# Redesigning a minibinder against a Companilactobacillus transcriptional regulator

Target, a transcriptional regulator from Companilactobacillus sp.: MIELSKRKLAYLEELYSDYTNINNLIATRVLELDHPWKQTDENIGGGRSSHISRPQEEIVIKRENDIRLQWLLKLQVAGDKAVEQFTDEQQRMYELKYLSNDYYDWEIVGDIMGCSHTSIYRKRYKFLELLGKQIGYC

Starting minibinder, 63 residues: NKKKLSKKQKRKARLLIKSKLKQIEKAAKKIESGDSKGKEYYIAQIISAAILISILIAALASN

The predicted pose of the binder on its target:
Amino acid sequence: MIELSKRKLAYLEELYSDYTNINNLIATRVLELDHPWKQTDENIGGGRSSHISRPQEEIVIKRENDIRLQWLLKLQVAGDKAVEQFTDEQQRMYELKYLSNDYYDWEIVGDIMGCSHTSIYRKRYKFLELLGKQIGYC
Amino acid sequence: NKKKLSKKQKRKARLLIKSKLKQIEKAAKKIESGDSKGKEYYIAQIISAAILISILIAALASN
């Protein structure tokens, strides 16, 4: 059994947050790849061109080779798989922590669920471990 | 298969729908609050999520 370090647990919390925003992250990255960022401060002097005349095939290959985009797509799948495996308790944790707009810390989530602070942090470990398994951390 | 979804499968489908609805909400807020630059990319993601939600709803309704 591989134990998750404190830093990996914090990262997994951010990955759950990214998962709830995954459609924006994917859209933003695809936009960046299709329309590479150009010298915005010099668009008056122009340049040569920012004309983007790429064959559609080159754009598709660029997307397929982009490590960041491919990671986001894998995170989307991993998040879906984690959600499908939640126990009833883990579903409630997910709804309170990540689906609400209240930005509860874990201690408040525990208070709502009737858990002690020690208990909610043990449950947090198992909840984060689920996503960690889907992405290969453990 | 054509058997009814189990109670566990229905719960999972409903949670996935909630999760995808949250993702749509965030994309809609991005479109609303940001410039319109490239908004069609965010709209495409909303449509993709909505199609998945529709499939899940149809599965739930057919039991």
């Amino acid at each position: 059994m591989i134990e998750l370090s404190k830093r990996k647990l914090a990262y997994l919390e951010e990955l759950y947050s990214d998962y709830t925003n995954i459609n924006n992250l994917i859209a933003t990255r695809v936009l960046e790849l299709d329309h590479p960022w150009k010298q915005t401060d010099e668009n008056i002097g122009g340049g040569r061109s920012s004309h983007i005349s790429r064959p559609q095939e080159e754009i598709v290959i660029k997307r397929e080779n982009d490590i960041r985009l491919q990671w986001l797509l894998k995170l989307q799948v991993a998040g879906d798989k984690a959600v499908e495996q939640f126990t009833d308790e883990q579903q409630r944790m997910y709804e309170l922590k990540y689906l609400s707009n209240d930005y509860y810390d874990w201690e408040i989530v525990g208070d709502i669920m009737g858990c002690s602070h020690t208990s909610i942090y043990r449950k947090r470990y198992k909840f984060l471990e689920l996503l960690g398994k889907q992405i290969g951390y453990c | 298969n054509k058997k009814k979804l189990s109670k566990k499968q229905k719960r999972k489908a409903r949670l996935l729908i909630k999760s995808k609805l949250k993702q749509i909400e965030k994309a809609a807020k991005k479109i609303e609050s940001g410039d319109s630059k490239g908004k069609e990319y965010y709209i495409a993601q909303i449509i993709s999520a909505a199609i998945l939600i529709s499939i899940l709803i149809a599965a739930l309704a057919s039991n």

The site was largely helical. The binder's first helix lay across a hydrophobic target patch (Val83, Phe86, Tyr94 and Leu99) bordered by acidic residues (Asp80, Glu84, Asp88 and Glu95). Its second helix set Tyr41, Tyr42 and Gln45 against the target stretch from Asn23 to His35.

All structures and binding outcomes here were predicted by a computer model, not measured. Each design was made from, and compared with, the current lead, initially the starting sequence.

## Design 1

Glutamine in place of Lys26, with tryptophan in place of Tyr41, greatly reduced predicted binding. Lys26 had hydrogen-bonded to target Thr20, while Tyr41 had rested against target Val30 and Leu31 and hydrogen-bonded to Asp34 and His35. Tryptophan is bulkier and lacks tyrosine's hydroxyl, but the complex could not be modelled reliably, and neither change could be singled out.

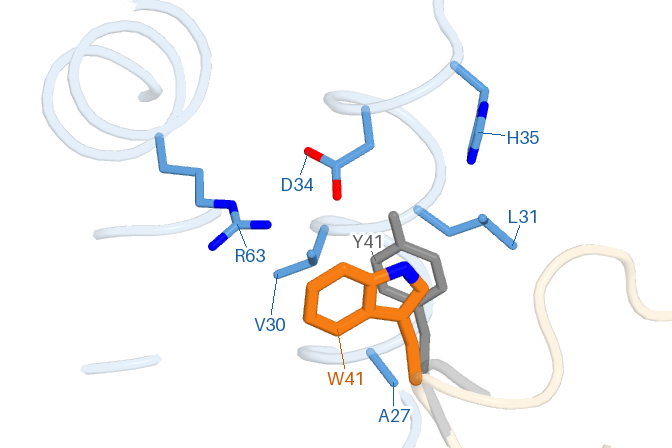
Tryptophan (orange) in place of Tyr41 (gray), with target residues in blue, including Val30, Leu31, Asp34 and His35. Throughout, dashed lines are the polar contacts of just the one model drawn; some don't hold up in repeat predictions, and the text doesn't count them.

## Design 2

With tyrosine in place of Glu25 and glutamate in place of Ala49, predicted binding was sharply reduced. Glu25 had made no consistent target contact, and Ala49 had only grazed target Asn23. The new binding geometry was uncertain, and the old contacts did not explain the loss.

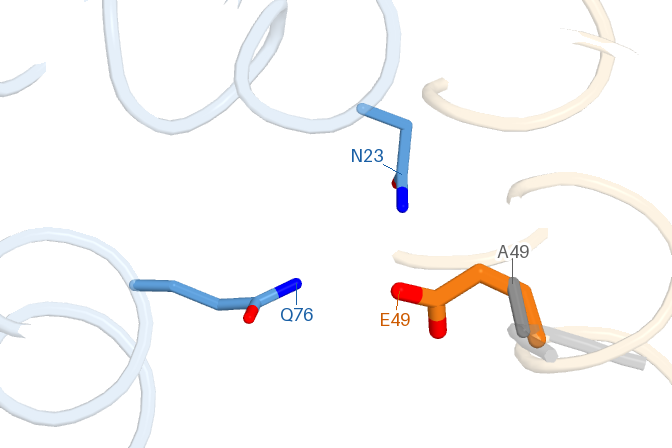
Glutamate in place of Ala49, overlaid on the earlier pose near target Asn23 and Gln76.

## Design 3

Arginine in place of Lys12 and lysine in place of Tyr41 left predicted binding much reduced. Lys12 had hydrogen-bonded to the backbone of target Glu84. No dependable arrangement emerged for the new complex. Designs 1 and 3 both removed Tyr41, suggesting that its ring and hydroxyl mattered, though neither tested this alone.

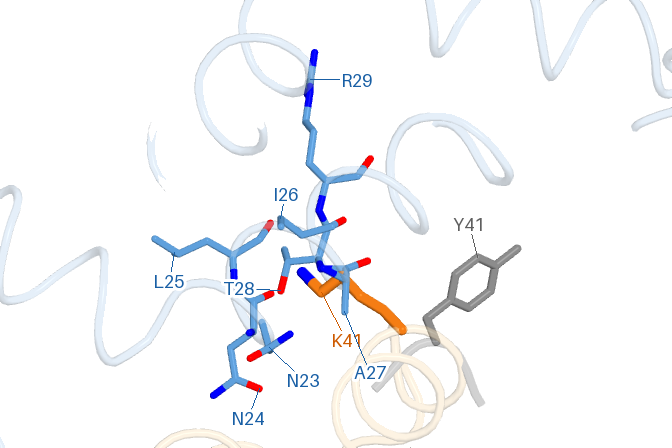
Lysine in place of Tyr41, overlaid on the earlier pose beside target residues Asn23 to Arg29.

## Design 4

Isoleucine in place of Ser19, together with glutamine in place of Lys30, improved predicted binding. Serine had hydrogen-bonded to target Tyr94, whereas isoleucine nestled among target Tyr19, Val83, Tyr94 and Leu99. Position 30 lay against target Asn24 both before and after, so filling the hydrophobic patch seemed the likelier cause. This design became the current lead, carrying both changes forward.

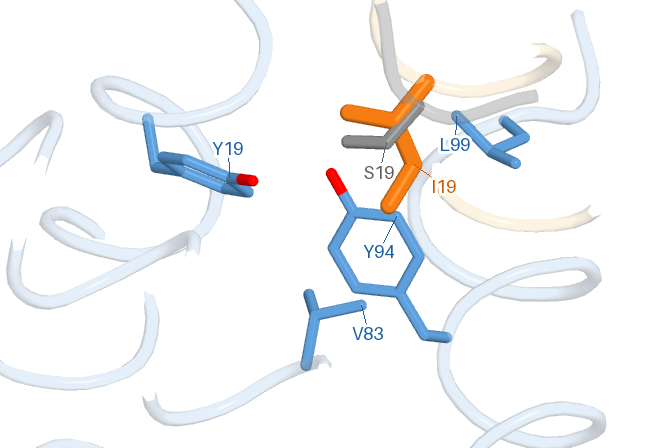
Isoleucine in place of Ser19, with target Tyr19, Val83, Tyr94 and Leu99.

## Design 5

This design had leucine in place of Lys22 and tryptophan in place of Gly38, and its predicted binding was reduced. Leucine still touched target Leu99 but could not supply lysine's hydrogen bond to target Asn101. The tryptophan, in a binder loop, added contact with target Leu31 and His35. Losing either the polar bond or glycine's flexibility may have outweighed that addition.

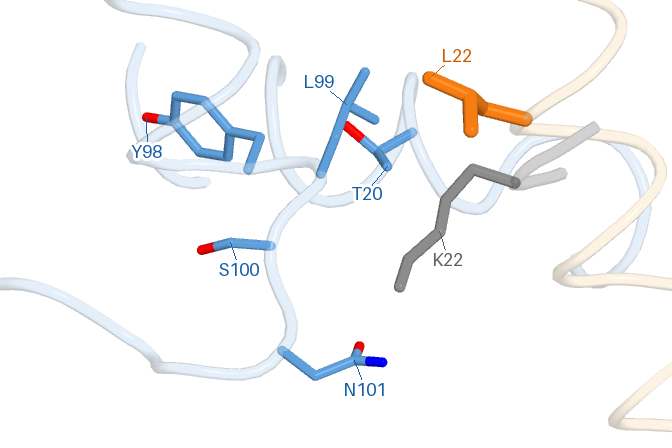
Leucine in place of Lys22, near target Leu99, Ser100 and Asn101.

## Design 6

With lysine in place of Leu16, predicted binding improved. In the current lead, leucine had rested on target Val83; lysine instead formed a salt bridge with target Glu84. A flexible, positive side chain apparently suited the patch's acidic border. The design became the current lead, adding Lys16 to Ile19 and Gln30.

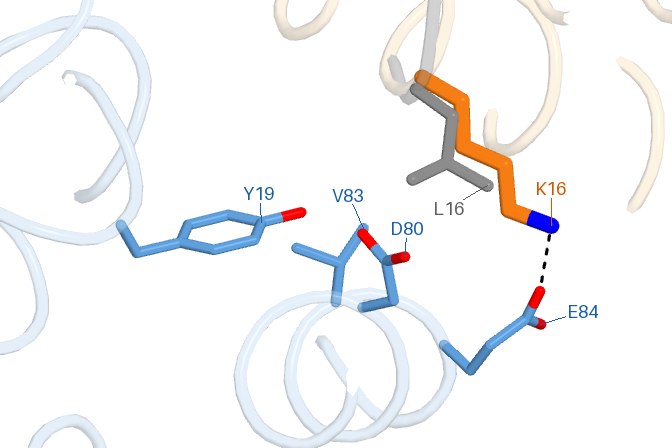
Lysine in place of Leu16, with target Tyr19, Asp80, Val83 and Glu84.

## Design 7

Arginine in place of Gln23 left predicted binding essentially unchanged. Arginine kept the hydrogen bond to the backbone of target Tyr19 and reached that of Thr20 too. However, binder Ile19 lost contact with target Tyr19, and binder Lys20 lost its salt bridge to target Asp80. Gains and losses may have cancelled, and the change was not kept.

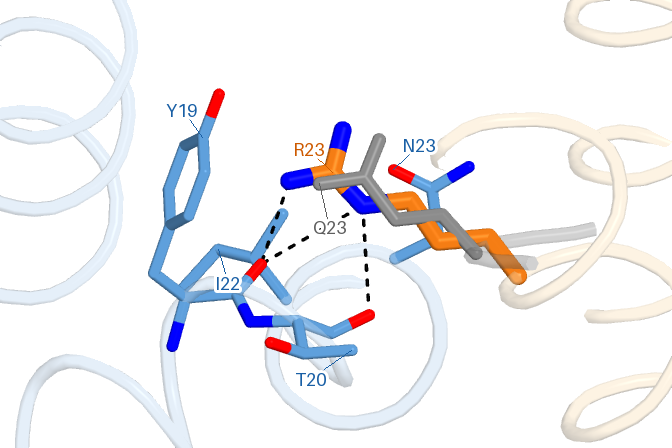
Arginine in place of Gln23, with target Tyr19, Thr20, Ile22 and Asn23.

## Design 8

Leucine in place of both Lys26 and Ala49 made no appreciable difference to predicted binding. Leu26 lay against target Thr20 and Asn21 as lysine had, suggesting that a charge was not essential there. Leu49 made fuller contact with target Asn23 than alanine had. Neither change was carried forward.

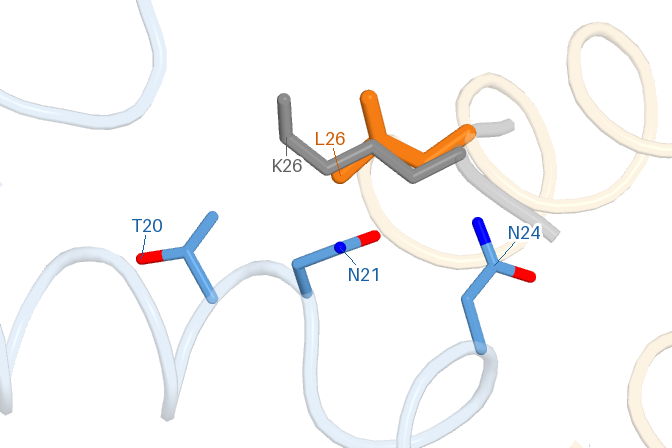
Leucine in place of Lys26, beside target Thr20, Asn21 and Asn24.

## Design 9

When leucine in place of Ala49 was the only change, predicted binding stayed about level. The larger side chain again reached from the second helix to target Asn23, but a hydrocarbon probably gains little against a polar amide. The current lead stood.

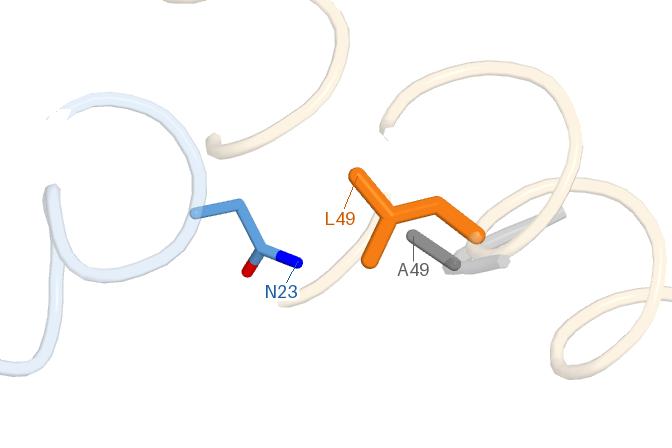
Leucine in place of Ala49, beside target Asn23.

## Design 10

Tyrosine in place of Lys16 reduced predicted binding. Tyrosine leaned on target Asp80 and hydrogen-bonded to it, but the salt bridge to target Glu84 was gone. Lysine had now outperformed both leucine and tyrosine, consistent with a preference for positive charge here.

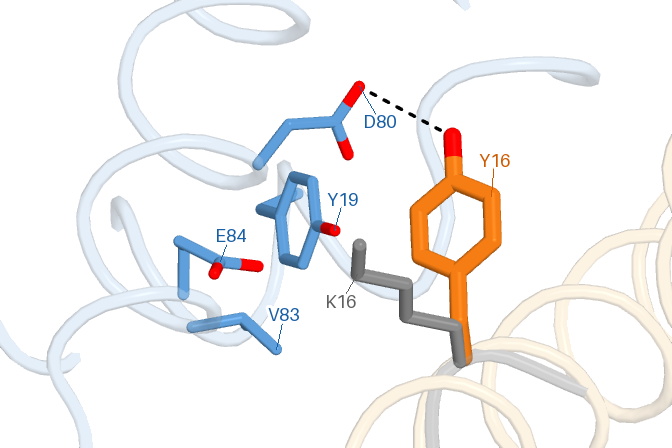
Tyrosine in place of Lys16, with target Tyr19, Asp80, Val83 and Glu84.

## Design 11

With glutamate in place of Lys37, predicted binding was practically unchanged. This loop lysine had only brushed target Leu31 and Lys38, and glutamate made no lasting contact. The position seemed too peripheral for a charge reversal to matter, and the current lead kept its lysine.

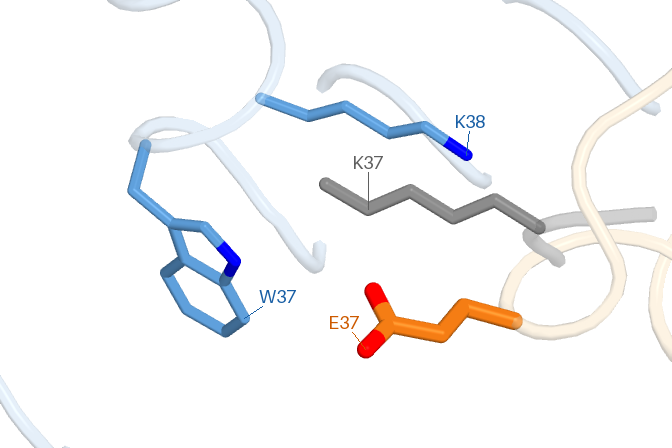
Glutamate in place of Lys37, with target Trp37 and Lys38.

## Design 12

Isoleucine in place of Ala28, combined with glutamate in place of Lys37, reduced predicted binding. Glu37 alone had been neutral, which implicated Ile28 or the pairing. Position 28 did not engage the target before or after, but nearby binder Gln23 and Ala27 lost their packing against target Thr20 and Asn24, respectively. The branched side chain may have disturbed how the first helix sat.

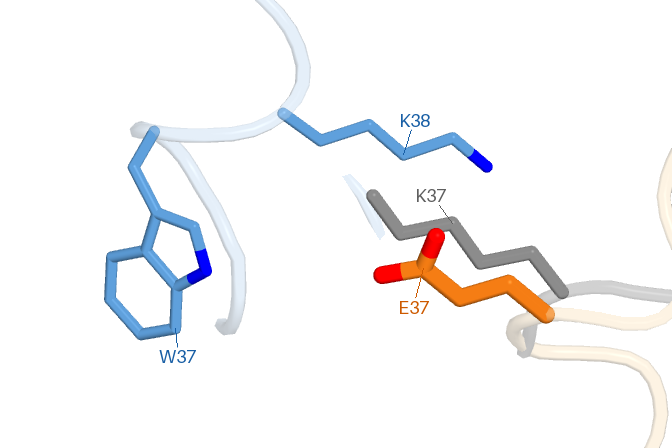
Glutamate in place of Lys37 in design 12, with target Trp37 and Lys38.

## Design 13

Asparagine in place of Arg11 left predicted binding much as it was. The salt bridge to target Asp88 disappeared, and the shorter asparagine scarcely reached target Gln91. That bridge therefore appeared dispensable, although Arg11 remained in the current lead.

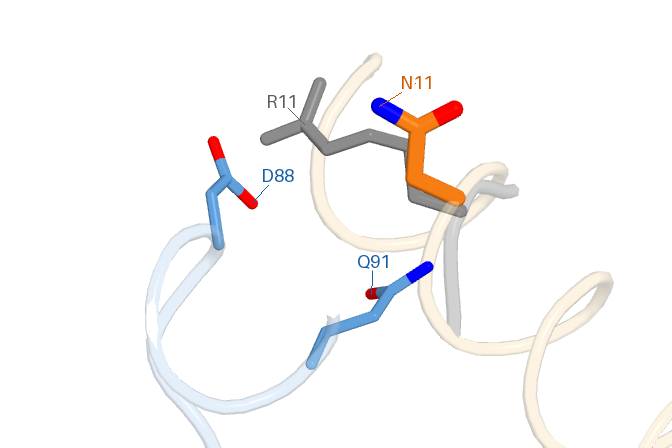
Asparagine in place of Arg11, with target Asp88 and Gln91.

## Design 14

Serine in place of Ile19 restored the starting residue, and predicted binding was greatly reduced. Serine recovered its hydrogen bond to target Tyr94 but gave up the packing against target Tyr19, Val83, Tyr94 and Leu99. Because Gln30 stayed, this reversal isolated position 19 and supported hydrophobic burial as the reason for the gain in design 4.

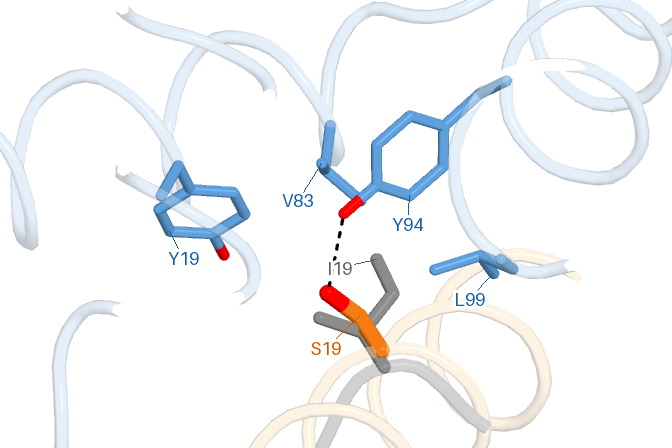
Serine in place of Ile19, with target Tyr19, Val83, Tyr94 and Leu99.

## Design 15

With alanine in place of Gln45 and leucine in place of Ala49, predicted binding was reduced. Gln45 had hydrogen-bonded to target Asn23 and lain against target Ile26 and Ala27; alanine retained only a glancing contact with Asn23. Leu49 also met Asn23 but had been neutral alone, making the loss of glutamine the probable cause.

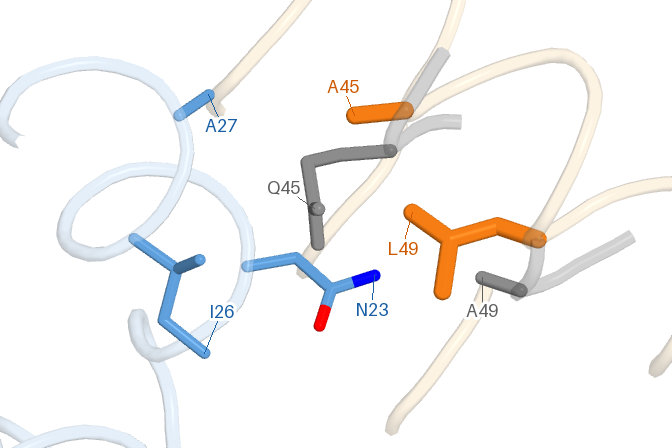
Alanine in place of Gln45 and leucine in place of Ala49, with target Asn23, Ile26 and Ala27.

## Design 16

Lysine in place of Leu15 and arginine in place of Lys26 reduced predicted binding. Lys15 formed a salt bridge with target Asp88, and Arg26 hydrogen-bonded to target Asn101 and the Tyr98 backbone. Yet leucine's packing against target Val83 and Phe86 was lost, as were binder Lys12's hydrogen bonds to the target backbone. The new polar contacts plausibly failed to repay those losses, though neither change was tested separately.

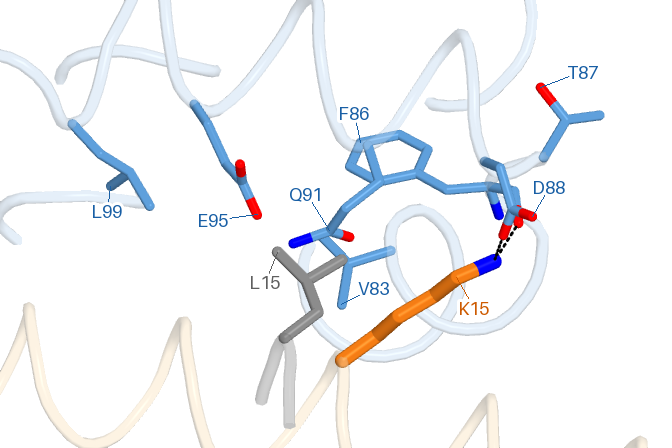
Lysine in place of Leu15, near target Val83, Phe86, Asp88 and Gln91.

## Design 17

Arginine in place of Gln23 was paired with glutamate in place of Lys37, and predicted binding was effectively unchanged. Arg23 again bonded to the backbone of target Tyr19 and Thr20 while other first-helix contacts slipped, and Glu37 found no stable partner. The individually neutral changes stayed neutral together and were not kept.

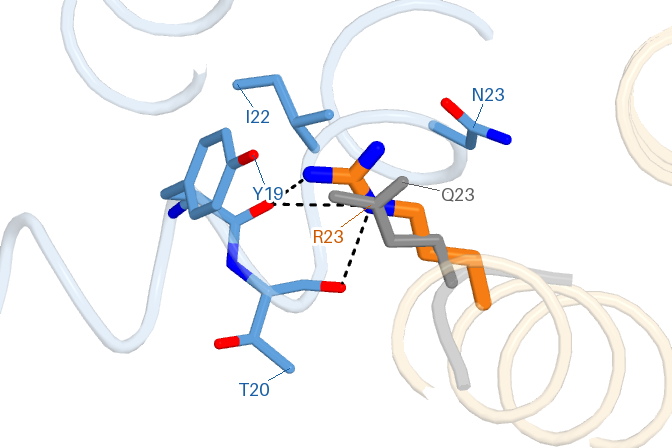
Arginine in place of Gln23 in design 17, with target Tyr19, Thr20, Ile22 and Asn23.

## Design 18

With arginine in place of Lys12 and phenylalanine in place of Ala49, predicted binding was strongly reduced. Arg12 preserved the hydrogen bonds to the backbone of target Glu84 and Phe86, and Phe49 lay against target Asn23. Elsewhere, binder Lys22 lost its bond to the backbone of target Leu99, and binder Gln23 and Lys26 lost their packing against target Thr20. Either larger side chain might have strained the fit.

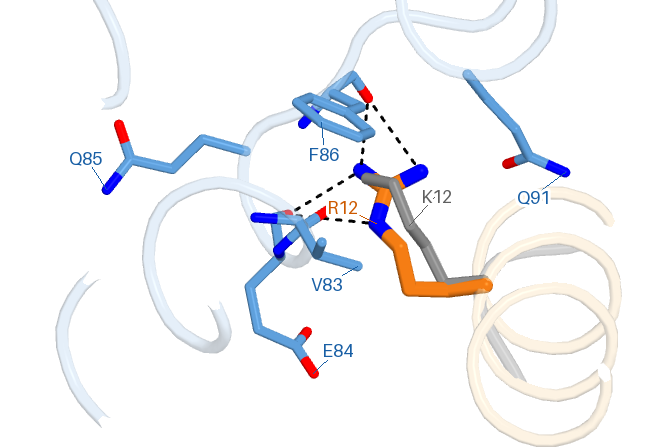
Arginine in place of Lys12, near target Val83, Glu84 and Phe86.

## Design 19

Phenylalanine in place of Ile19 and threonine in place of Gln45 greatly reduced predicted binding. The binder shifted on the target. Phe19 reached target Phe86, Gln91 and Glu95 but left Tyr19, Thr45 lacked the hydrogen bond to target Asn23, and binder Lys12 lost its bonds to the target backbone. The ring may have been too large, the threonine too short, or both.

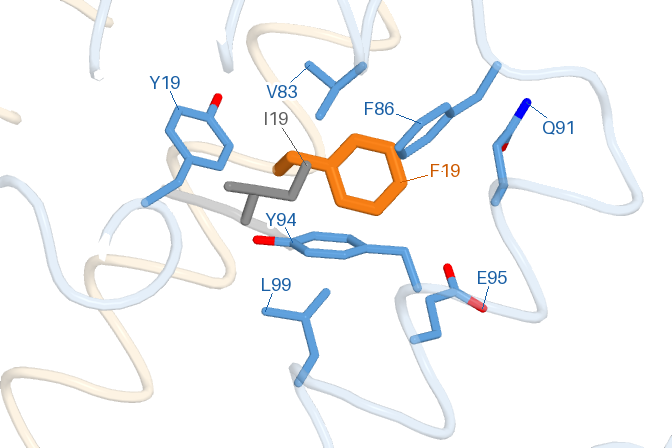
Phenylalanine in place of Ile19, near target Tyr19, Val83, Phe86, Tyr94 and Leu99.

## The final design and the target's preferences

Design 6 was the best overall, with a confidently modelled interface and improved predicted binding over the start. It carried lysine in place of Leu16, isoleucine in place of Ser19 and glutamine in place of Lys30.

Final sequence: NKKKLSKKQKRKARLKIKIKLKQIEKAAKQIESGDSKGKEYYIAQIISAAILISILIAALASN

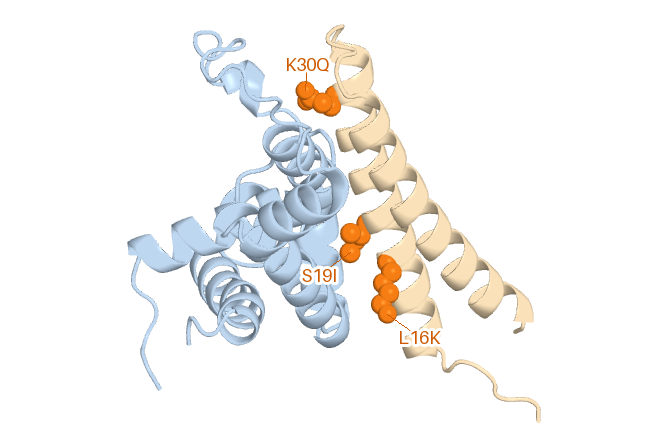
The final complex, with the target pale blue, the binder pale orange and the changed side chains Lys16, Ile19 and Gln30 as orange spheres.

Most clearly, the predictions favored a medium-sized hydrophobic side chain at binder position 19, seated among target Tyr19, Val83, Tyr94 and Leu99, and a positive one at binder position 16, facing target Glu84. Paired changes gave less direct support for keeping the binder's Leu15 on the hydrophobic patch and its Lys12 and Lys22 as hydrogen-bond donors. On the second helix, they likewise favored Tyr41's ring and hydroxyl near target Leu31 and Asp34, and Gln45's long amide side chain at target Asn23.

Some changes at binder positions 11, 23, 26, 37 and 49 were tolerated, but none brought a gain, even with added contacts. The predictions argued against serine at 19 and tyrosine at 16 and, more tentatively, against charge at 15, an aromatic ring at 19, extra bulk at 28 and a short side chain at 45.